Side-chain swaps in a nanobody against a bacterial UPF0033 domain

The site on this bacterial UPF0033 domain-containing protein posed a mixed chemical problem. Its strands carried aromatic and aliphatic side chains among many acidic ones, so a binder had to cover greasy surface without stranding nearby charges or backbone groups.

Target: MKEAKTDYTIDYFLNLEGEPCPFPAMKTVDAYDDMKDGEVIEIISDCPQSINNIPVDAKNRHHEILLVEQNGPTFRYVIRK

Starting nanobody: QVQLQESGGGVVGPGGSLRLACAFSGRSSSYYLFAWFRQTPGEERDFVAAISTYDDSTSYGDFVEGRFTITRDNAKNTVNLQMNFLKPEDTADYYCAAQGARGRVGEYNYWGQGTQVTVSS

This is the structural model for those sequences.
Amino acid sequence: MKEAKTDYTIDYFLNLEGEPCPFPAMKTVDAYDDMKDGEVIEIISDCPQSINNIPVDAKNRHHEILLVEQNGPTFRYVIRK
Amino acid sequence: QVQLQESGGGVVGPGGSLRLACAFSGRSSSYYLFAWFRQTPGEERDFVAAISTYDDSTSYGDFVEGRFTITRDNAKNTVNLQMNFLKPEDTADYYCAAQGARGRVGEYNYWGQGTQVTVSS
Repeated sequence: MKEAKTDYTIDYFLNLEGEPCPFPAMKTVDAYDDMKDGEVIEIISDCPQSINNIPVDAKNRHHEILLVEQNGPTFRYVIRK
Repeated sequence: QVQLQESGGGVVGPGGSLRLACAFSGRSSSYYLFAWFRQTPGEERDFVAAISTYDDSTSYGDFVEGRFTITRDNAKNTVNLQMNFLKPEDTADYYCAAQGARGRVGEYNYWGQGTQVTVSS
């Protein structure tokens, strides 16, 4: 597992590789409902639109974006609810 | 529909080596983590090793002490556990486990049938 730059532990995960746009954003919202406040989720997506959807939605919901990372075609988001 | 099948168990002498394999069904992106656990009769399962499907990062139980290595082979859809310098204490049933694409870290949803490793003195 890649080391994060800030101190946090991943509590929840969501691997959305292979999910076509725009579905990754919708599935991320679904996952938040399963989480407690303050928990941290790791989200993996290969949908290019996710960079414009997932962080924006997280900000609108007042979640904290801890990491946005791109590794080739794959995006990794770490978000605190 | 998810299937995990272990192989490679057997009997070896102390200090010997074994390589366990876990064949998994479907795409690796259908999983978040693969892991190996072990169990002796009457005891709870002990964590042995885990590997991430995203970046192949690994973790090991304290008792491993650098003797085991977990790897993935995406071409063969297998997760392997190389076990070196085996001790009698390593005698156990070894289980492959996996977390699906979504859920809480540490909650393994899928388990194999187990493969016996016996280290006899």

All structures and binding outcomes here were computed, not measured. Numbering runs sequentially along each chain and follows no antibody scheme. Every swap was made in the binder, on the best design so far, called the parent.

At the start, the binder's CDR3 residues Ala101, Gly103 and Val105 made backbone-to-backbone hydrogen bonds with target Asn15, Phe13 and Asp11. Between them, Arg102 and Arg104 formed salt bridges with target Asp34 and Glu39. Tyr32 in CDR1 and Tyr54 in CDR2 covered neighbouring strand surface.

A quick pass on A101S with R102Y predicted weaker binding. Binder Ser101 kept the backbone bond to target Asn15. Tyr102 still lay against target Tyr12, Leu14 and Ala31, but lost arginine's hydrogen bonds to Tyr12 and Asp30 and traded the Asp34 salt bridge for a hydrogen bond. The ring may have added too little to repay those losses.

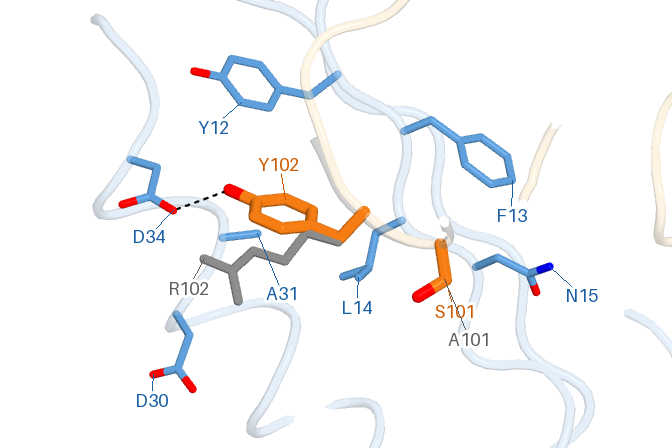
R102Y and A101S near target Tyr12, Asn15 and Asp34, with old side chains gray, new ones orange and target residues blue. These views use one predicted model apiece and draw its polar contacts as dashes; the text counts only contacts that most of the models share.

The S29Y and D55A design was predicted to bind far less avidly than the parent. Binder Ser29 had sat against target Asn15 and Glu17, while Asp55 had no steady partner. No reliable complex emerged, so crowding by the larger tyrosine was only a possibility.

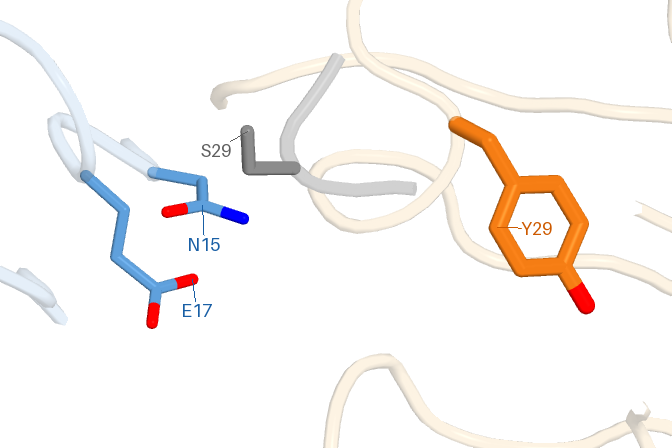
S29Y laid onto the parent's pose, beside target Asn15 and Glu17.

The computed effect of Q99I with V105A was reduced target engagement. Binder Ile99 touched target Phe13, as glutamine had. Ala105 kept its backbone bond to target Asp11 and met Phe13, but no longer reached Ile10. Neither swap could be blamed alone.

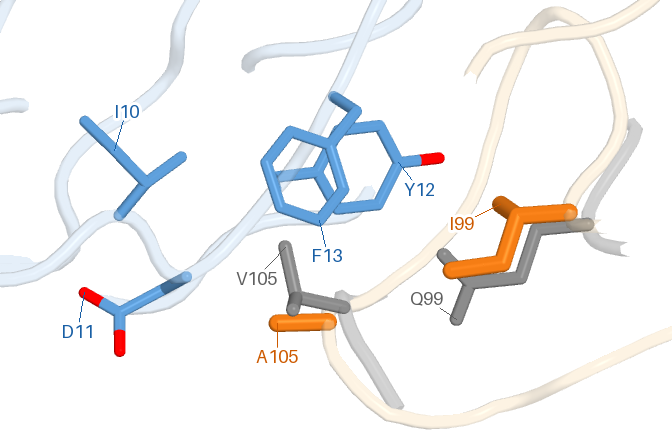
V105A and Q99I with target Ile10 through Phe13.

Modeled next was R102K with R104S, which appeared to impair binding severely. The binder's arginines had bridged to target Asp34 and Glu39 and rested on Tyr12. Lysine keeps the charge without the flat, hydrogen-bonding guanidinium group, and serine has neither. That may have mattered, though the design could not be placed with confidence.

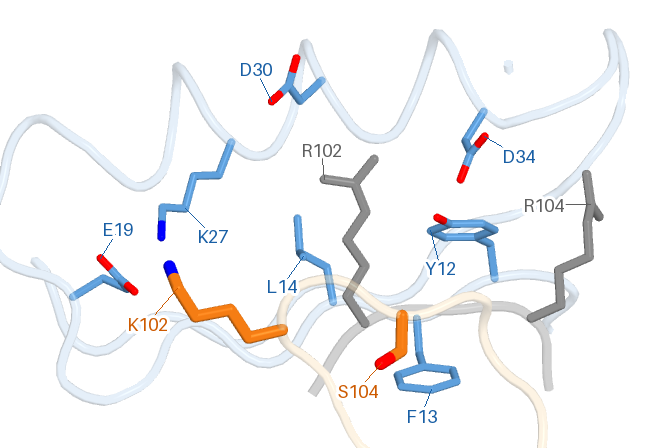
R102K and R104S laid onto the parent's pose, near target Tyr12, Asp30 and Asp34.

On a quick pass, S29P with V105I seemed to hurt predicted binding. Binder Ile105 retained valine's contacts and added target Phe13, but Pro29 lost serine's hold on target Asn15 and Glu17. Proline restricts the backbone and lacks an amide hydrogen, which plausibly suited this part of CDR1 poorly.

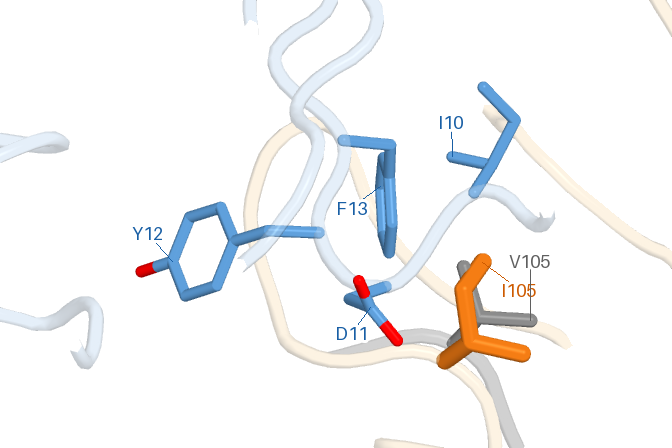
V105I beside target Ile10, Asp11 and Phe13.

The Q99I and G103S design was expected to bind much less avidly than the parent. Both binder positions had met target Phe13, Gly103 through its backbone, and the new binding mode was uncertain. Glycine may have allowed a close approach or a backbone shape that serine could not match.

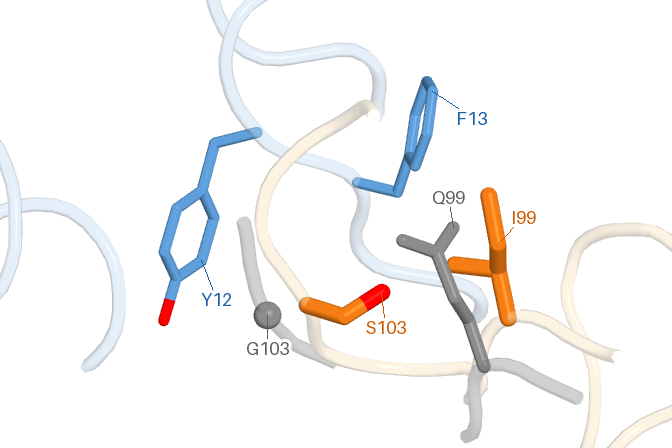
G103S and Q99I with target Tyr12 and Phe13.

With S52L and A101V, modeled engagement fell relative to the parent. In CDR2, Leu52 found no lasting partner, just like the serine before it. Binder Val101 kept the backbone bond to target Asn15 and added packing there. These contacts did not explain the decline.

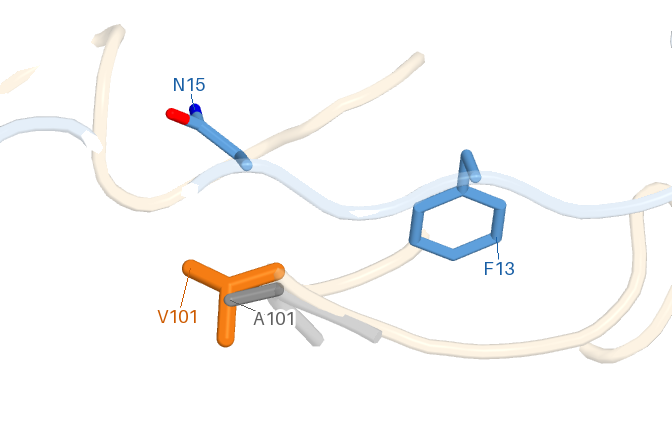
A101V near target Phe13 and Asn15.

When G103S and V105Y were modeled, they appeared to impair binding greatly. The original binder residues had paired with the backbone of target Phe13 and Asp11, and enlarging both left no dependable pose. Ser103 had now fared badly with different companions, which cast suspicion on it without isolating it.

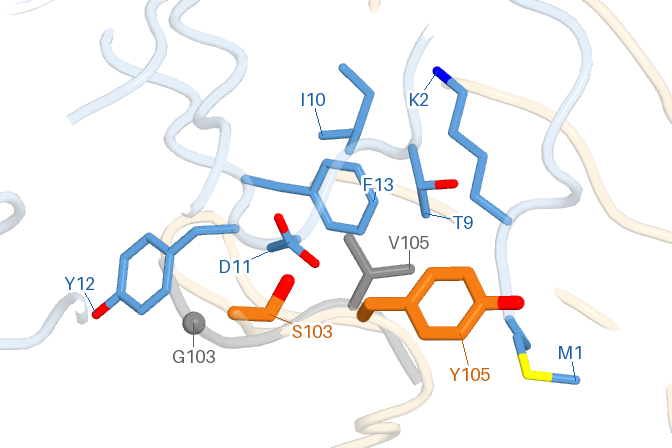
V105Y and G103S near target Ile10, Asp11 and Phe13.

A quick look at Y32V with V105F predicted a loss of binding. Binder Tyr32 had leaned on target Phe13 and hydrogen-bonded to Glu42, a double role that valine cannot fill. Phe105 added bulk where the binder had met target Ile10 and Asp11. The complex was too uncertain to show which mattered.

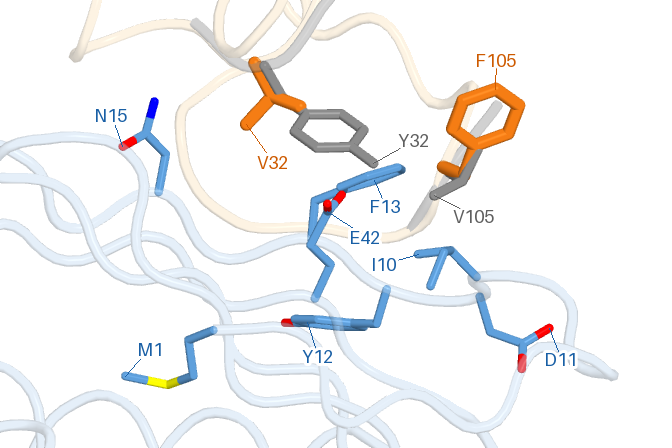
V105F and Y32V with target Ile10, Asp11, Phe13 and Glu42.

The R27E and Y54D design was predicted to bind about as well as the parent and was not kept. Binder position 27 made no steady contact either way. Asp54 gave up tyrosine's packing against target Ile44, Thr74 and Arg76 and sat near the like charge of Glu42. Elsewhere, binder Arg102 gained a salt bridge to target Glu19, which may have compensated, although other contacts were lost.

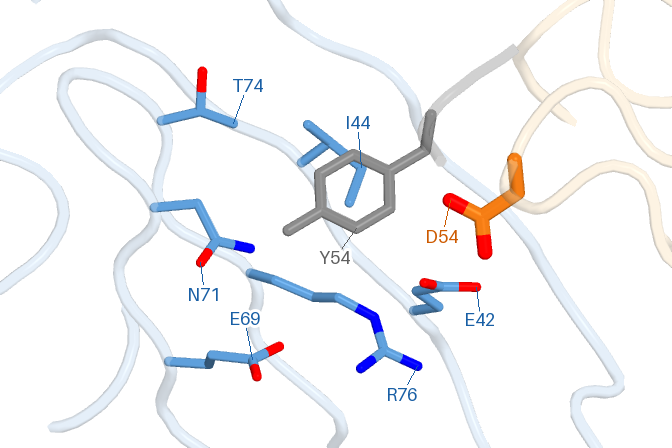
Y54D among target Glu42, Ile44, Thr74 and Arg76.

The predicted effect of S29T with A101P was poorer engagement. Binder Pro101 preserved the backbone bond to target Asn15, whereas Thr29 only grazed Asn15 and Glu17 and lost the hydrogen bond serine had made. A looser CDR1 or a stiffer CDR3 could have been responsible.

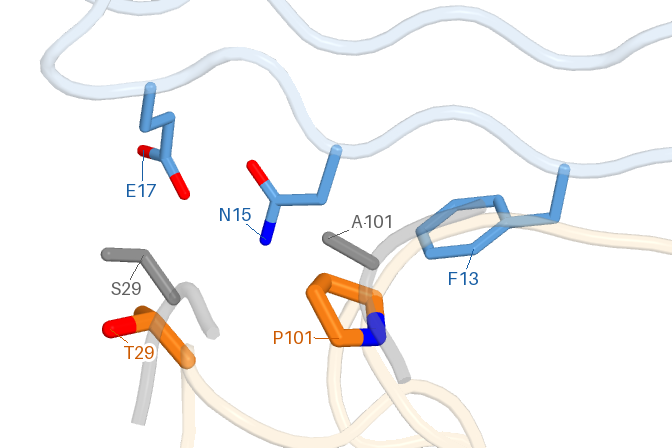
A101P and S29T near target Phe13, Asn15 and Glu17.

The next model carried S52R with R102W, and it appeared to enhance binding. Binder Arg52 gained a salt bridge to target Glu42, despite the nearby positive Arg76. Trp102 gave up arginine's polar bonds but lay against target Tyr12, Leu14 and Ala31 and reached Ile41, which tyrosine had not. The larger ring probably suited this hydrophobic patch between strands and helix, though the new bridge could also explain the gain. Both swaps entered the parent.

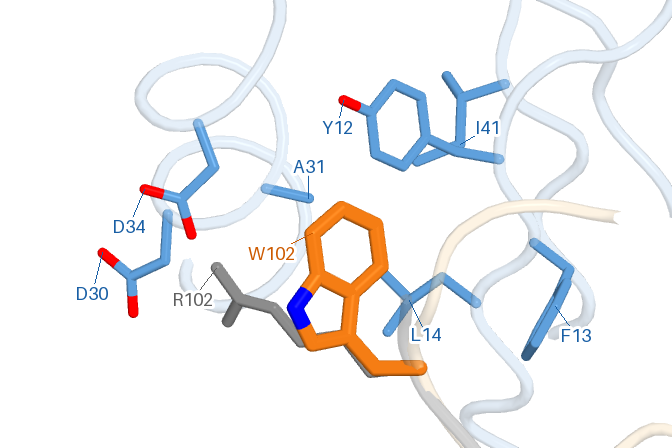
R102W among target Tyr12, Leu14, Ala31 and Ile41.

A quick pass on A101K with V105A predicted stronger binding than that new parent. Binder Lys101 kept its backbone bond to target Asn15 and added a salt bridge to Glu19. Ala105 stayed bonded to target Asp11 but let go of Ile10 and Tyr12. Elsewhere, binder Tyr54 gained hydrogen bonds to target Glu69 and Asn71, while binder Tyr31 lost its bond to Asn15. Since V105A had earlier accompanied a decline, lysine seemed the likelier contributor. Both swaps were carried forward.

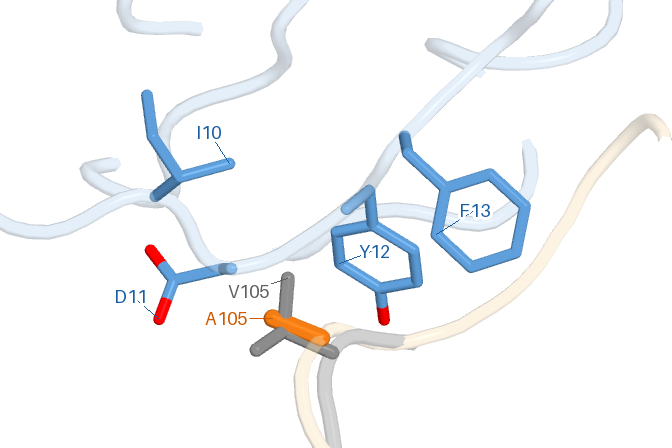
V105A beside target Ile10, Asp11 and Tyr12.

The D55N and G103L design was expected to bind far less avidly than the parent. Binder Asp55 had only brushed target Asn71, whereas Gly103 had bonded to the backbone of target Phe13. No trustworthy pose resulted, consistent with position 103 tolerating side chains poorly.

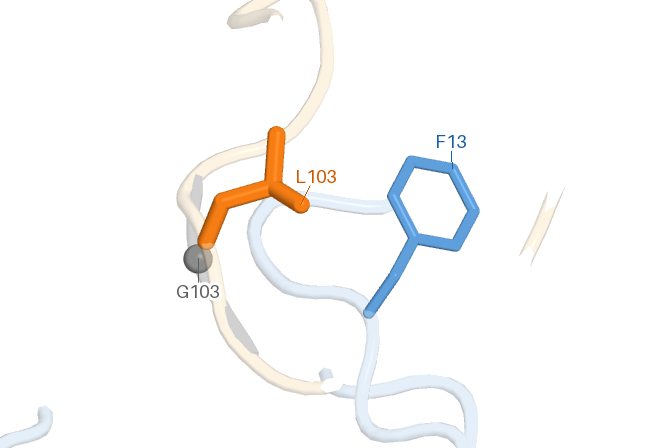
G103L next to target Phe13.

With S30T and Y54M, computed engagement dropped sharply. Binder Ser30 had scarcely met target Asn15, but Tyr54 had covered target Ile44, Thr74 and Arg76 while bonding to Glu69 and Asn71. Methionine lacks both ring and hydroxyl, a plausible cost that the uncertain structure could not confirm.

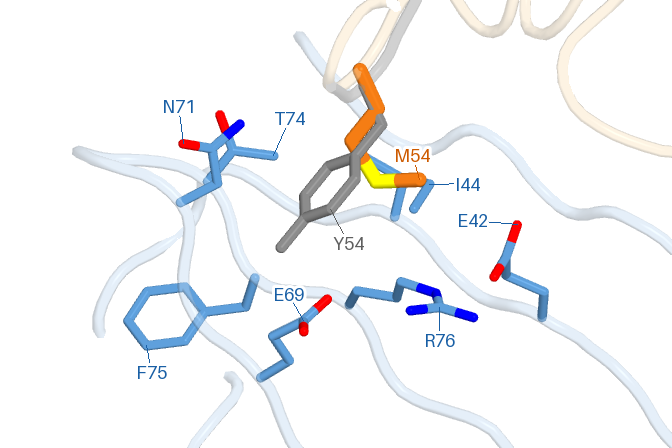
Y54M laid onto the parent's pose, near target Ile44, Glu69, Asn71 and Arg76.

Modeled together, R52D and W102V appeared to weaken binding greatly, and no convincing complex formed. Aspartate reversed the binder charge that had paired with target Glu42. Valine was probably too short to span tryptophan's patch from target Tyr12 to Ile41. Either change might have sufficed.

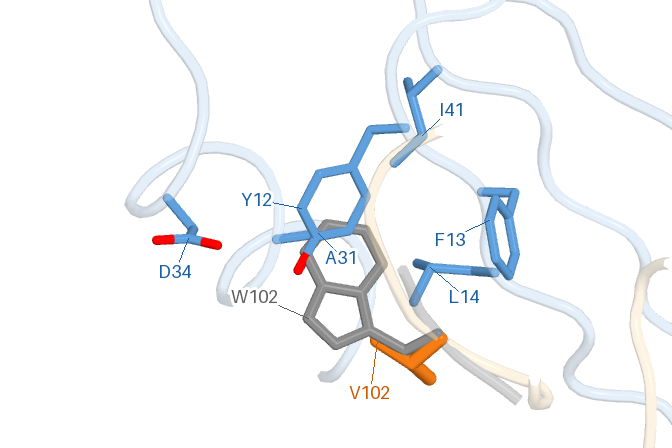
W102V among target Tyr12, Leu14, Ala31 and Ile41.

A quick look at Y54W with G103T predicted much weaker binding. Binder Trp54 kept tyrosine's packing but lost the hydrogen bonds to target Glu69 and Asn71. Thr103 retained its backbone bond and pressed against target Phe13, which binder Gln99 no longer touched. Lost polar bonds, strain at the former glycine, or both could have been the cause.

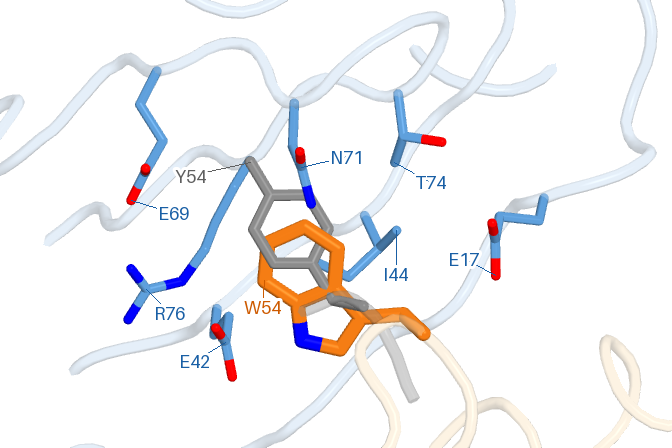
Y54W near target Ile44, Glu69, Asn71 and Arg76.

The W102R and A105V design was predicted to bind far less avidly than the parent. These reversions restored the binder's salt bridge to target Asp34 and its contact with Ile10, but gave up Ile41. Binder Tyr54 also lost hydrogen bonds to target Glu69 and Asn71. Because the binder still carried Arg52 and Lys101, those charges alone seemed unable to account for the earlier gains.

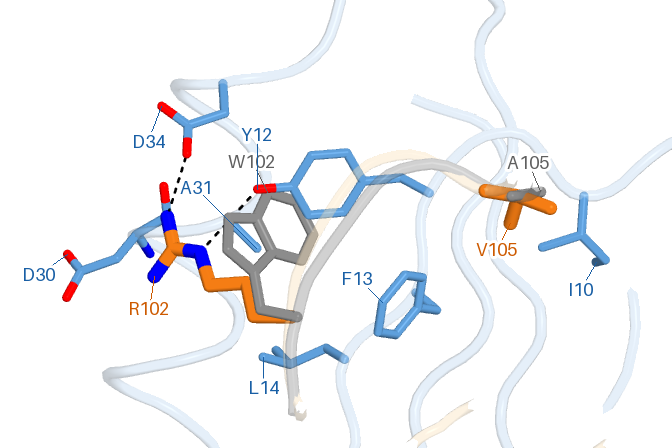
W102R and A105V with target Ile10, Tyr12, Leu14 and Asp34.

The modeled effect of S29K with Y54N was greatly reduced engagement. Binder Ser29 had adjoined target Glu17, but putting a positive charge there brought no evident rescue, and Asn54 lacked the ring that had covered target Ile44, Thr74 and Arg76. Without a credible pose, the two effects could not be traced.

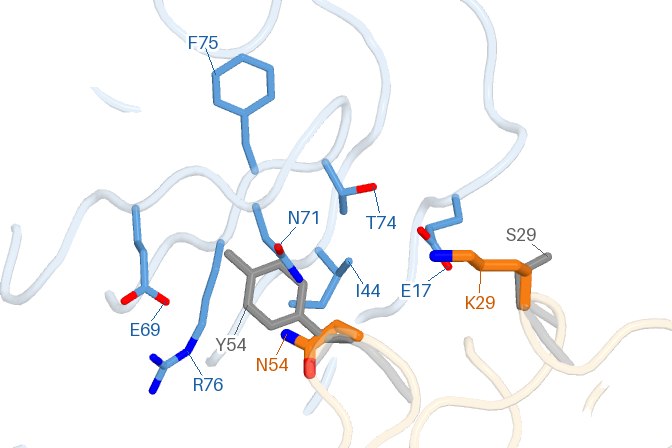
Y54N and S29K laid onto the parent's pose, near target Glu17, Ile44, Glu69 and Arg76.

The best design overall carried S52R, A101K, R102W and V105A. It had a confidently modeled interface and was predicted to bind far better than the start.

Final nanobody: QVQLQESGGGVVGPGGSLRLACAFSGRSSSYYLFAWFRQTPGEERDFVAAIRTYDDSTSYGDFVEGRFTITRDNAKNTVNLQMNFLKPEDTADYYCAAQGKWGRAGEYNYWGQGTQVTVSS

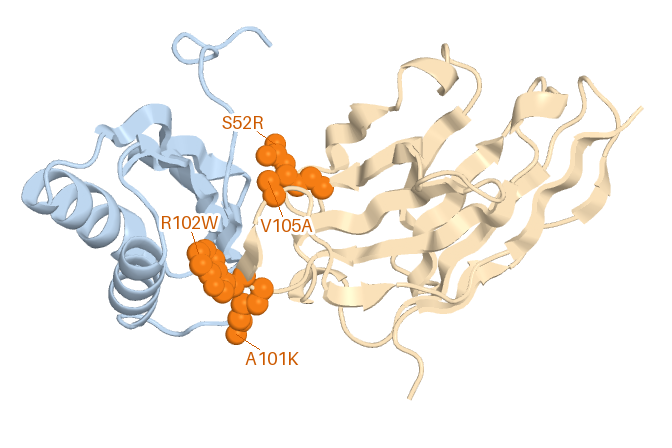
The whole final complex, with the target pale blue, the binder pale orange and side chains that differ from the start as orange spheres.

The predictions favored a CDR3 whose backbone paired with target Asp11, Phe13 and Asn15, with glycine at binder position 103. Every design that replaced this glycine fared far worse. Around it, they favored a large aromatic at 102 reaching target Ile41, and positive side chains at 52, 101 and 104 facing target Glu42, Glu19 and Glu39. Alanine was enough at binder position 105 in that setting.

Outside CDR3, the favored binder kept a small Ser29 beside target Asn15, Tyr32 on target Phe13 and Glu42, and Tyr54 bonded to target Glu69 and Asn71, although an earlier parent without those bonds had tolerated Y54D alongside R27E. The changes to avoid were any side chain at 103, proline or added bulk at 29, a small residue at 102, and removal of the charges facing the target's glutamates. Since swaps always came in pairs, each preference for a single position remained an inference.